# A nanobody against the ribonuclease E inhibitor RraB

The starting design is a nanobody (VHH) set against the N-terminal helix and C-terminal stretch of its target, the ribonuclease E inhibitor RraB from Antarcticibacterium. All structures and binding effects described here, however plausible, are computed rather than measured.

Target sequence: MKYLNRIVISLFKSLGGNMMEKHPITHWFYFQEKKDLLKFEVHMNQIGFSTMGKDLERKSANDKFLLIVGRVEKLNEDSINFDTEDFIEIAAEYRGEYDGWETQIDN

Starting nanobody sequence: QVQLQESGGGLVQPGGSLRLSCAASGSISDTDIVGWYRQAPGKQREPVAISLNRGGTLYAEPVKGRFTISRDNAQNKVYLQMNSLKPEDTAVYYCWLLDVDLEEESWGQGTQVTVSS

Co-folded model of the target and the binder:
Amino acid sequence: MKYLNRIVISLFKSLGGNMMEKHPITHWFYFQEKKDLLKFEVHMNQIGFSTMGKDLERKSANDKFLLIVGRVEKLNEDSINFDTEDFIEIAAEYRGEYDGWETQIDN
Amino acid sequence: QVQLQESGGGLVQPGGSLRLSCAASGSISDTDIVGWYRQAPGKQREPVAISLNRGGTLYAEPVKGRFTISRDNAQNKVYLQMNSLKPEDTAVYYCWLLDVDLEEESWGQGTQVTVSS
């Protein structure tokens, strides 16, 4: 995951992105059980993330429940690397899967 | 290795539009990152528009609001809609794909876009 994080951040810089500004960043999680997703959501909200999307109908690409959480933060490689590794571990505690992050920067 | 082939370049007047297409020889995965680079005469190749794997897009500042990248993974196609073209958009445009799983880049041969009166 560190390789992908570095590449995306490098692309953002090369395109003239402002590394001194905060940007919305979303994190994507999949769960087999709705109850585990809902417990995980509460935890993530408590540590400062907002729910950006939720699919409890189980018709996501992998036939799993989807949770998307996000916050506004700087695109800092060390912080993103720490967070992504931490999210893999936290998601696993709730029987979930961390699928990665993306920035939502539209024109 | 995926092979990429661009099409849709040409000569257009300022203010005109072009749509570039990129055909991939293999499947474009949902996890792949795809995009367009350009190289103007006497300049280094630079990224123009990037499509991330979850629908996020990144654009170079000079093209924001004028260019739109899109992808059709089912058809193995990447597109660049170029509107309100300016002479400074004159360049060879290259399709680019990063296979995230293999950590491999693929490049097209390029298509010339010329914006001139």

Residues are numbered sequentially along each chain, not by an antibody scheme, and edits always refer to the binder.

In the starting model, the binder's P47, I50, L52, L58, W96, L98 and V100 cover a largely hydrophobic face of the target helix, from L4 to L15, while binder E103 rests on target Y3. CDR2 also reaches the target's C-terminal stretch, where binder R54 forms a salt bridge with target D99. Each trial modifies the best design so far, called the working design, and is compared with it.

## CDR2 and the target's C-terminal stretch

Trial 1 is T31D/N53L/G55R. Binder T31 has no steady contact, and N53 and G55 only graze target E102. Introduced into the binder, these edits give an improved predicted affinity, and the variant becomes the working design. D31 brushes target L4 and L53 finds no steady partner, but R55 lies against target V8, W101 and T103 and hydrogen-bonds to the backbone of W101 and I105. Arginine's reach and hydrogen-bond donors may explain the gain, although no edit is isolated.

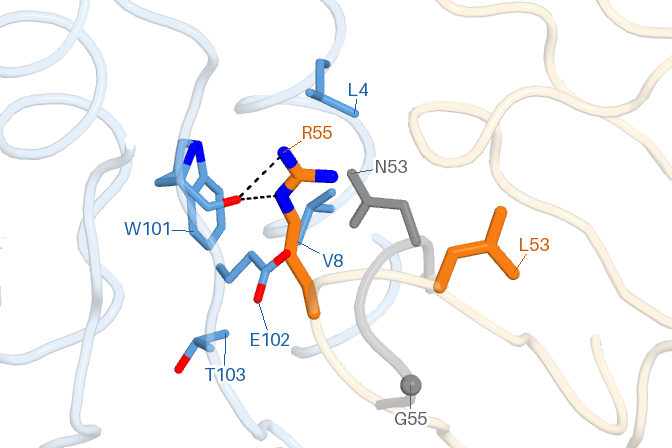
G55R and N53L near target V8, W101, E102 and T103, with the old binder laid onto the new pose; old side chains are gray, new ones orange and target residues blue. Here and below, any dashes link polar atoms that lie close in one sampled model; the text follows the consensus of the predictions, so the two can differ.

Trial 2 is T57F/L58I/V100L. Binder T57 makes a backbone hydrogen bond to target D106, L58 contacts target L11, F12, L15, I105 and N107, and V100 touches target L4. The variant is predicted to bind far more weakly than the working design. No reliable pose emerges. Hydrophobicity alone seems insufficient, perhaps because side-chain shape matters at these sites.

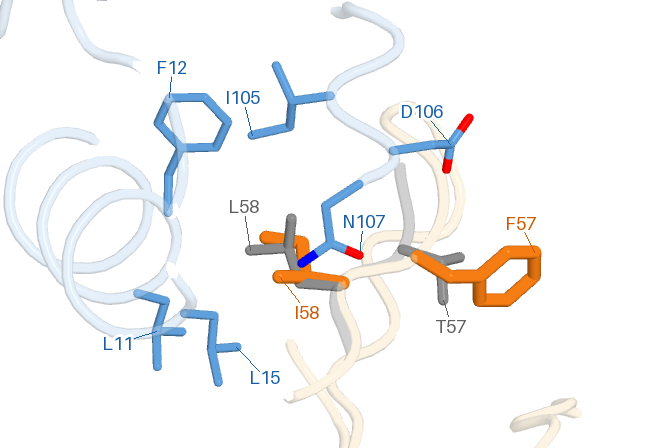
L58I and T57F, overlaid on the earlier pose, near target L11, F12, L15 and I105.

Trial 3 is L52Y/G56S/L58W/E103D. Binder L52 contacts target V8 and I105, G56 skims target T103, I105 and D106, L58 sits as before, and E103 rests on target Y3. The prediction marks this as probably a better binder, and it becomes the working design.

The pose shifts. Y52 lies on target L11 and I105 and hydrogen-bonds to the backbone of T103 and I105. S56 hydrogen-bonds to target E102, W58 covers target L15 and I105, and D103 touches target Y3 and I7. Among the unedited binder residues, L53 now meets target V8, W101 and E102, and R55 lies on target W28, pairing with D99 through a salt bridge and a bond to its backbone. The aromatics plausibly help bridge the helix and C-terminal stretch, but the credit belongs to the whole set.

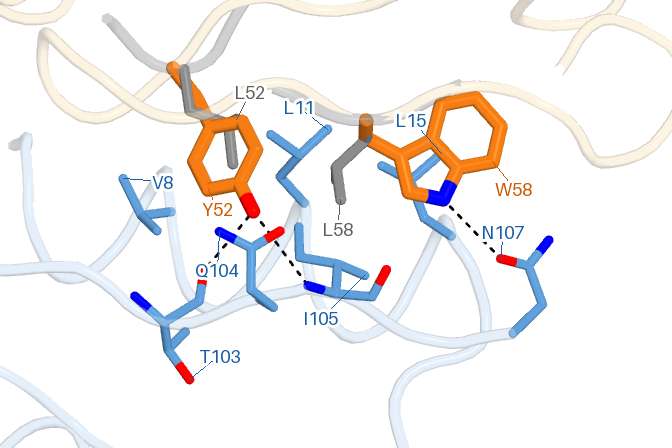
L58W and L52Y near target L11, L15, T103 and I105, with the old binder laid onto the new pose.

Trial 4 is R55G/W58L/D101E. Binder R55 engages target W28 and D99, W58 covers target L15 and I105, and D101 skims the target's N-terminus. The result is likely a far poorer binder than the working design, according to the model. Its placement is uncertain. G55 and L58 both occur in the starting design, so their cost may depend on the shifted pose.

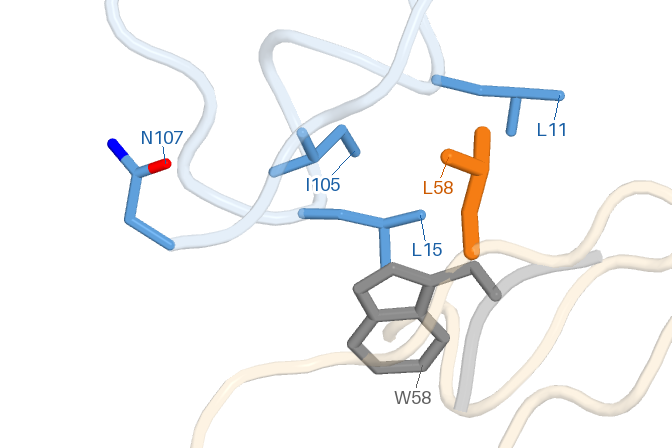
W58L beside target L11, L15, I105 and N107.

Trial 5 is S29L/R55L/S56G/D103E. Binder S29 has no steady partner, R55 pairs with target D99, S56 bonds to target E102, and D103 touches target Y3 and I7. The edits are predicted to render the binder far less potent. No dependable complex forms, possibly because leucine cannot make the salt bridge and glycine lacks serine's hydroxyl.

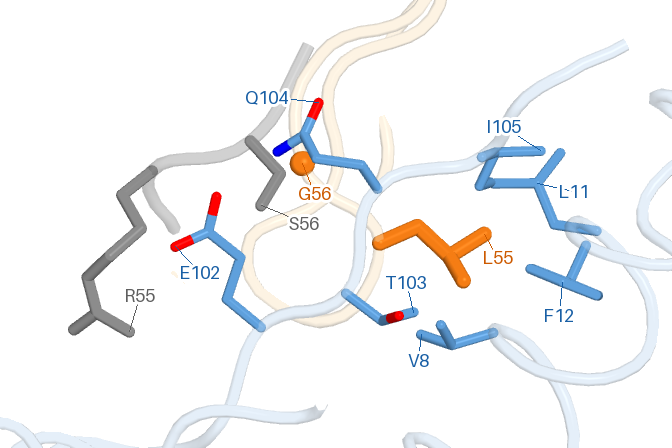
R55L and S56G, overlaid on the earlier pose, near target V8, E102, T103 and I105.

## The CDR2 tip, CDR3 and the start of the target helix

Trial 6 is L53F/D101E/L102F. Binder L53 sits against target V8, W101 and E102, while D101 and L102 lightly touch the target's N-terminal end. For this set, the predicted binding verdict is strongly unfavorable. F53 adds target Y3 to its contacts, E101 remains peripheral and F102 has no steady partner. Binder I50 and Y52 both leave target L11, so the added bulk may unseat the hydrophobic core.

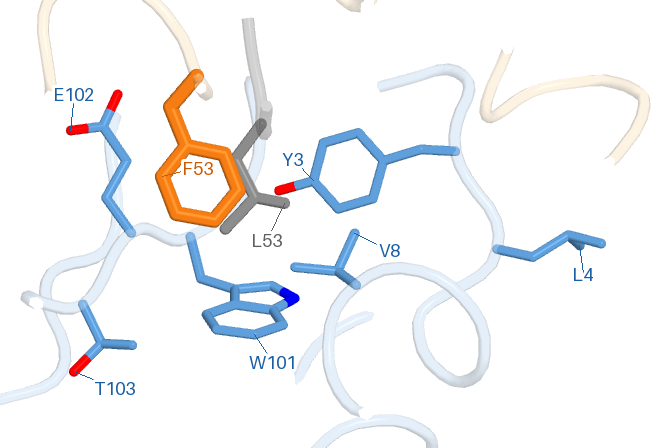
L53F among target Y3, V8, W101 and E102.

Trial 7 is L53P/R54Q/V100E/D103S. Binder L53 contacts target V8, W101 and E102, and R54 pairs with target D99. V100 touches target M1, L4 and I7 and bonds to the Y3 backbone, while D103 meets target Y3 and I7. Together, the edits give a severely compromised predicted affinity. The model cannot place the binder confidently. Removing a salt bridge and putting a charge against hydrophobic residues could both contribute.

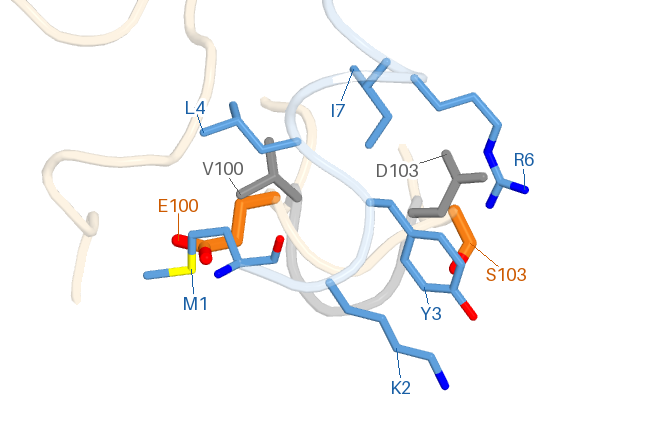
V100E and D103S, overlaid on the earlier pose, near target M1, Y3, L4 and I7.

Trial 8 is L53F/L102I/D103G. Binder L53 lies on target V8, W101 and E102, L102 grazes target Y3, and D103 rests on target Y3 and I7. This variant is expected to show far weaker binding. The pose moves: F53 additionally reaches target F12 and T103, but I102 and G103 only brush the helix. As in trial 6, binder I50 loses target L11 and D31 loses target M1, suggesting that their shared phenylalanine is too large, though it is never tested alone.

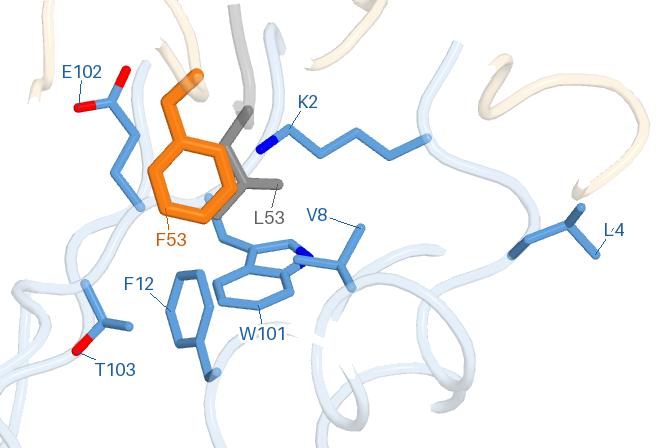
L53F among target V8, F12, W101, E102 and T103.

## CDR2 side chains between the target's helix and strands

Trial 9 is S29V/R55F/W58N/D103Y. Binder S29 lacks a steady contact, R55 engages target W28 and D99, W58 covers target L15 and I105, and D103 meets target Y3 and I7. The model rates this as probably a much worse binder. It yields no reliable pose, perhaps because phenylalanine cannot pair with aspartate and asparagine offers little hydrophobic surface.

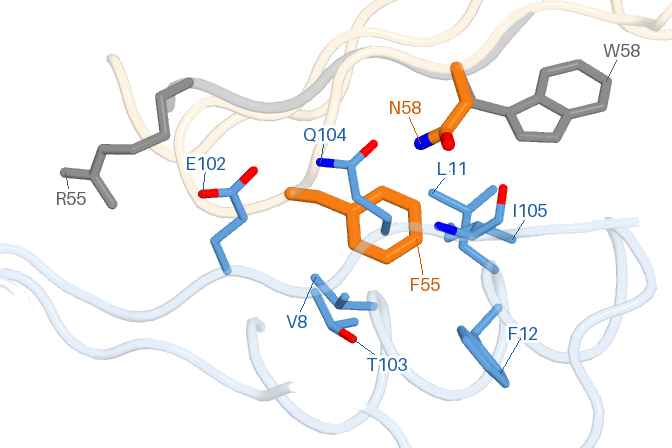
R55F and W58N, overlaid on the earlier pose, near target L11, F12, E102 and I105.

Trial 10 is Y52M/R55M/D101E/D103I. Binder Y52 bridges target L11 and I105, R55 pairs with target D99, and D101 and D103 lie by target Y3. The prediction is a far poorer binder than the working design. Its position is unresolved. Methionine can supply nonpolar contact, but presumably replaces neither the tyrosine hydroxyl nor the arginine charge.

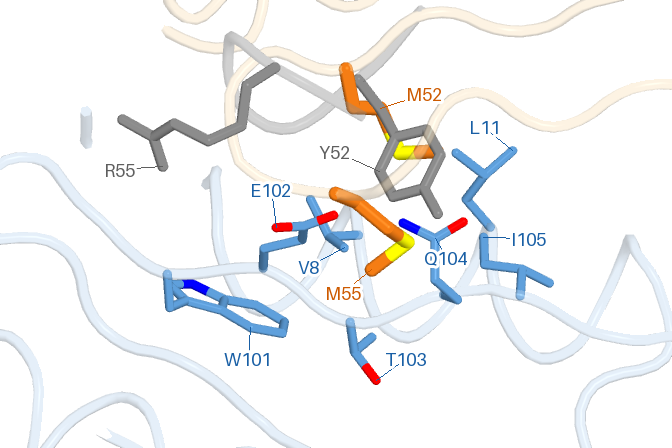
R55M and Y52M, overlaid on the earlier pose, near target L11, W101, T103 and I105.

Trial 11 is D31E/Y52L/L102I. Binder D31 touches target M1 and L4, Y52 lies on target L11 and bonds to the T103 and I105 backbone, and L102 grazes target Y3. These edits render the binder much less potent in the model, which finds no convincing pose. The other two edits being conservative, suspicion falls on the lost tyrosine: leucine serves in the earlier pose but may not support this one.

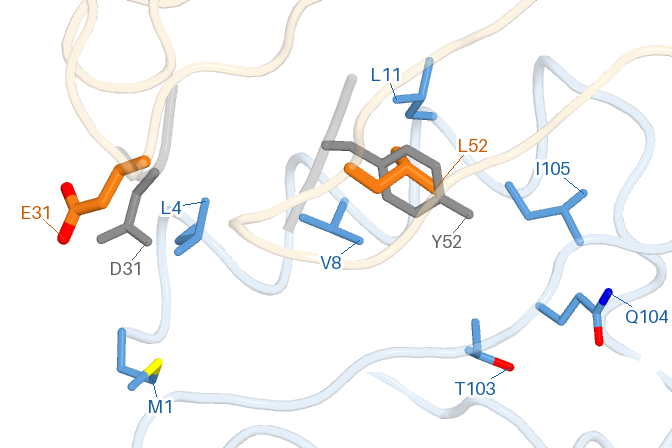
Y52L and D31E with target M1, L4, L11, T103 and I105.

Trial 12 is D31E/Y52L/R55A/S56D. Binder D31 and Y52 sit as just described, R55 pairs with target D99, and S56 bonds to target E102. Here the computed verdict on binding is strongly unfavorable. No trustworthy pose results. Aspartate beside target E102 could be repulsive, but D31E/Y52L also fares badly in trial 11 without it.

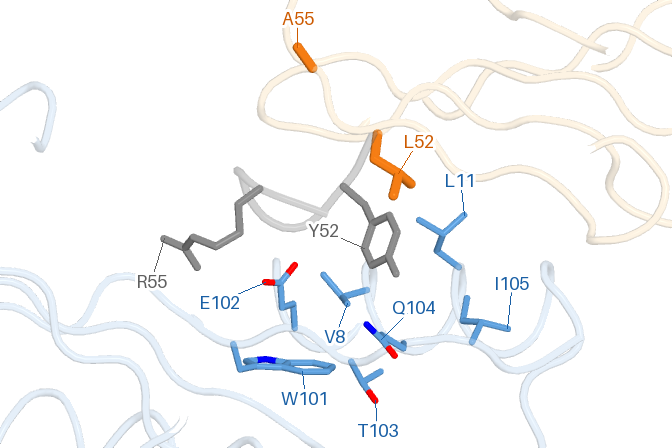
Y52L and R55A near target L11, W101, T103 and I105.

Trial 13 is Y52A/D99M/D103N. Binder Y52 spans target L11 and I105, binder D99 skims target I7, and D103 touches target Y3 and I7. With these edits, predicted affinity is heavily compromised. The binder has no well-defined placement, consistent with alanine leaving a gap where the ring sat.

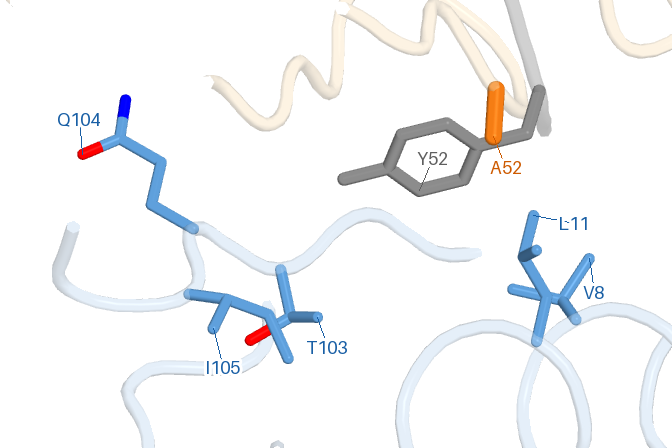
Y52A near target V8, L11, T103 and I105.

Trial 14 is I33Q/S56Y/W58S. Binder I33 contacts target L11, S56 bonds to target E102, and W58 covers target L15 and I105. The variant is predicted to bind far more weakly. The pose is uncertain, possibly because two hydrophobic contacts become polar while a small site receives a large ring.

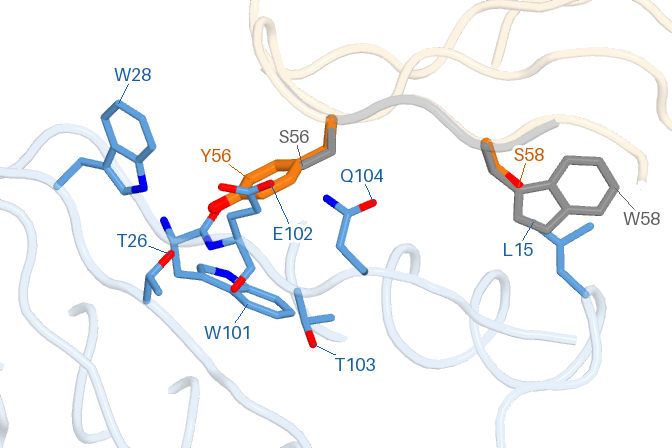
S56Y and W58S, overlaid on the earlier pose, near target L15, W28, W101 and E102.

Trial 15 is Y52N/L53Y/R55Y/L98Y. Binder Y52 and L53 link target L11 and V8 to the C-terminal stretch, R55 pairs with target D99, and L98 touches target I7. The model classes this as probably a much worse binder and gives no dependable pose. Three new rings may crowd the interface without replacing the lost ring at 52 or the charge at 55.

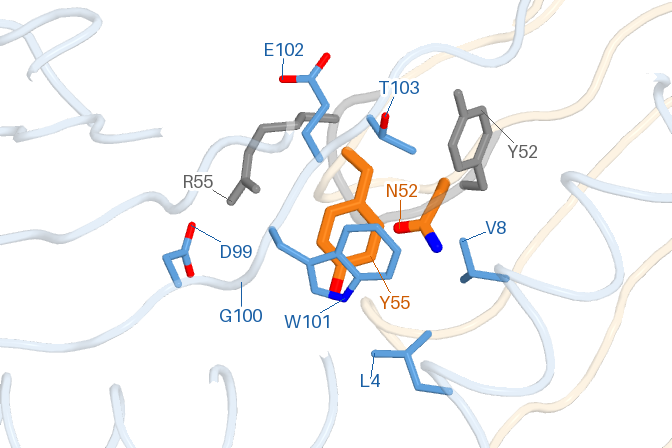
R55Y and Y52N, overlaid on the earlier pose, near target V8, D99, W101 and T103.

Trial 16 is S29V/I50M/R55P. Binder S29 has no steady partner, I50 lies on target L11 and L15, and R55 engages target W28 and D99. A far poorer binder is the expected result. No confident arrangement appears. Proline removes the salt bridge and may also distort CDR2.

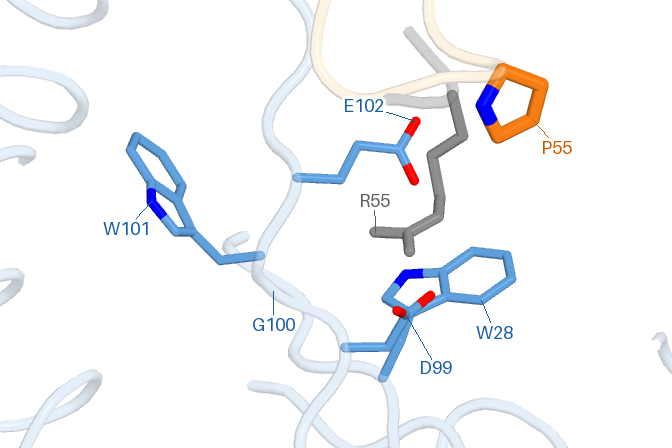
R55P, overlaid on the earlier pose, near target W28, D99 and W101.

## The interface rim and the helix face

Trial 17 is T57V/L98V/L102E. Binder T57 grazes target Q104, L98 contacts target I7, and L102 grazes target Y3. The edits are predicted to render the binder more potent, and all three enter the working design. Each new residue keeps its predecessor's partner, while binder I33 moves from target L11 to I7 and R54 settles against target D99. These small changes do not clearly explain the gain.

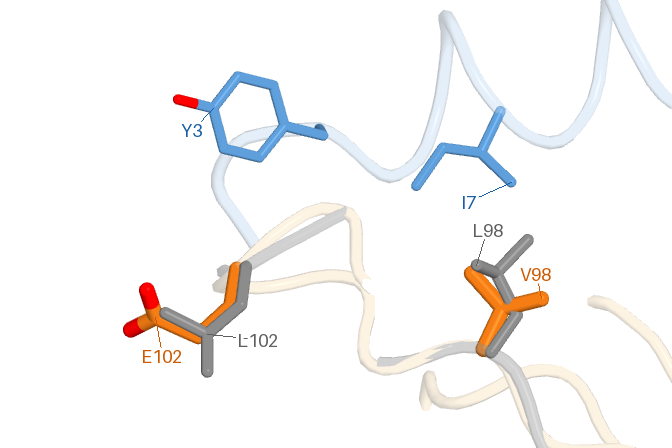
L98V and L102E beside target Y3 and I7.

Trial 18 is I33V/W58L/D103E. Binder I33 contacts target I7, W58 covers target L15 and I105 and now hydrogen-bonds to N107, and D103 touches target Y3 and I7. For this combination, the predicted binding verdict is strongly unfavorable. In a shifted pose, V33 keeps its contact, but L58 lacks the hydrogen bond and E103 loses target I7. Binder D31 also leaves target M1 and L4, and I50 leaves target L15, suggesting a looser fit along the helix.

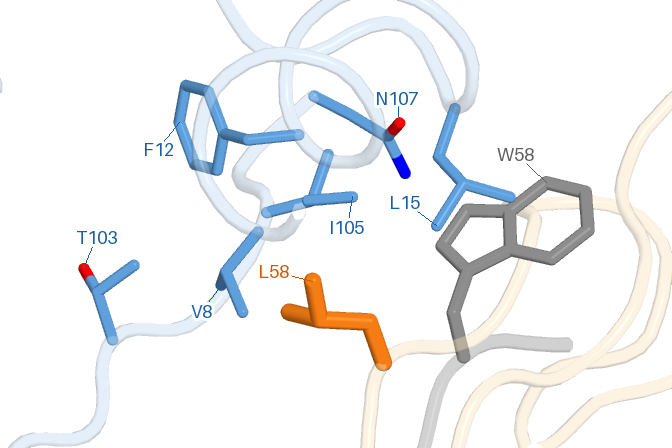
W58L near target F12, L15, I105 and N107.

## What the predictions favor

The best design is that of trial 17, carrying T31D/L52Y/N53L/G55R/G56S/T57V/L58W/L98V/L102E/E103D. It has a confidently modelled interface and is predicted to bind far better than the start.

Final nanobody sequence: QVQLQESGGGLVQPGGSLRLSCAASGSISDDDIVGWYRQAPGKQREPVAISYLRRSVWYAEPVKGRFTISRDNAQNKVYLQMNSLKPEDTAVYYCWLVDVDEDEESWGQGTQVTVSS

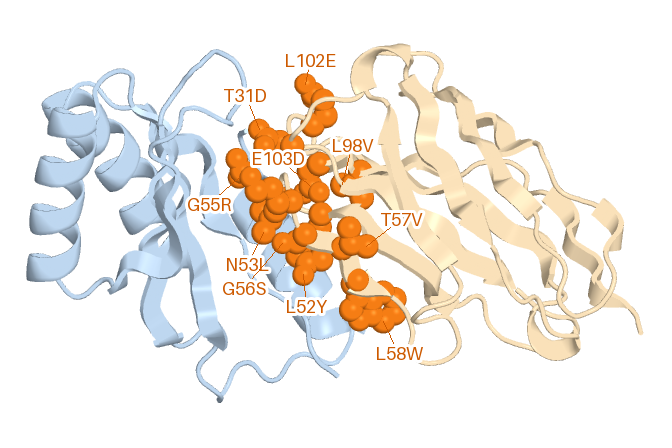
The whole final complex, with the target pale blue, the binder pale orange and side chains that differ from the start as orange spheres.

Because edits always come in groups, preferences at single positions are inferences. The predictions favor compact hydrophobic binder residues along the target helix: I33, V98 and V100 around target L4 and I7, I50 on target L11 and L15, and L53 between target V8 and W101. Short acidic side chains, binder D31 and D103, suit the N-terminal edge.

In CDR2, they favor aromatics that can also hydrogen-bond, with Y52 and W58 linking the helix to target I105. Binder R54 and R55 supply positive charge to target D99, and serine is retained at 56.

They disfavor combinations that remove Y52, R55, W58 or D103 once these are in place, put a ring at binder position 53, or make the hydrophobic contacts polar. The binder's rim positions 57 and 102 appear more accommodating, accepting valine and glutamate respectively.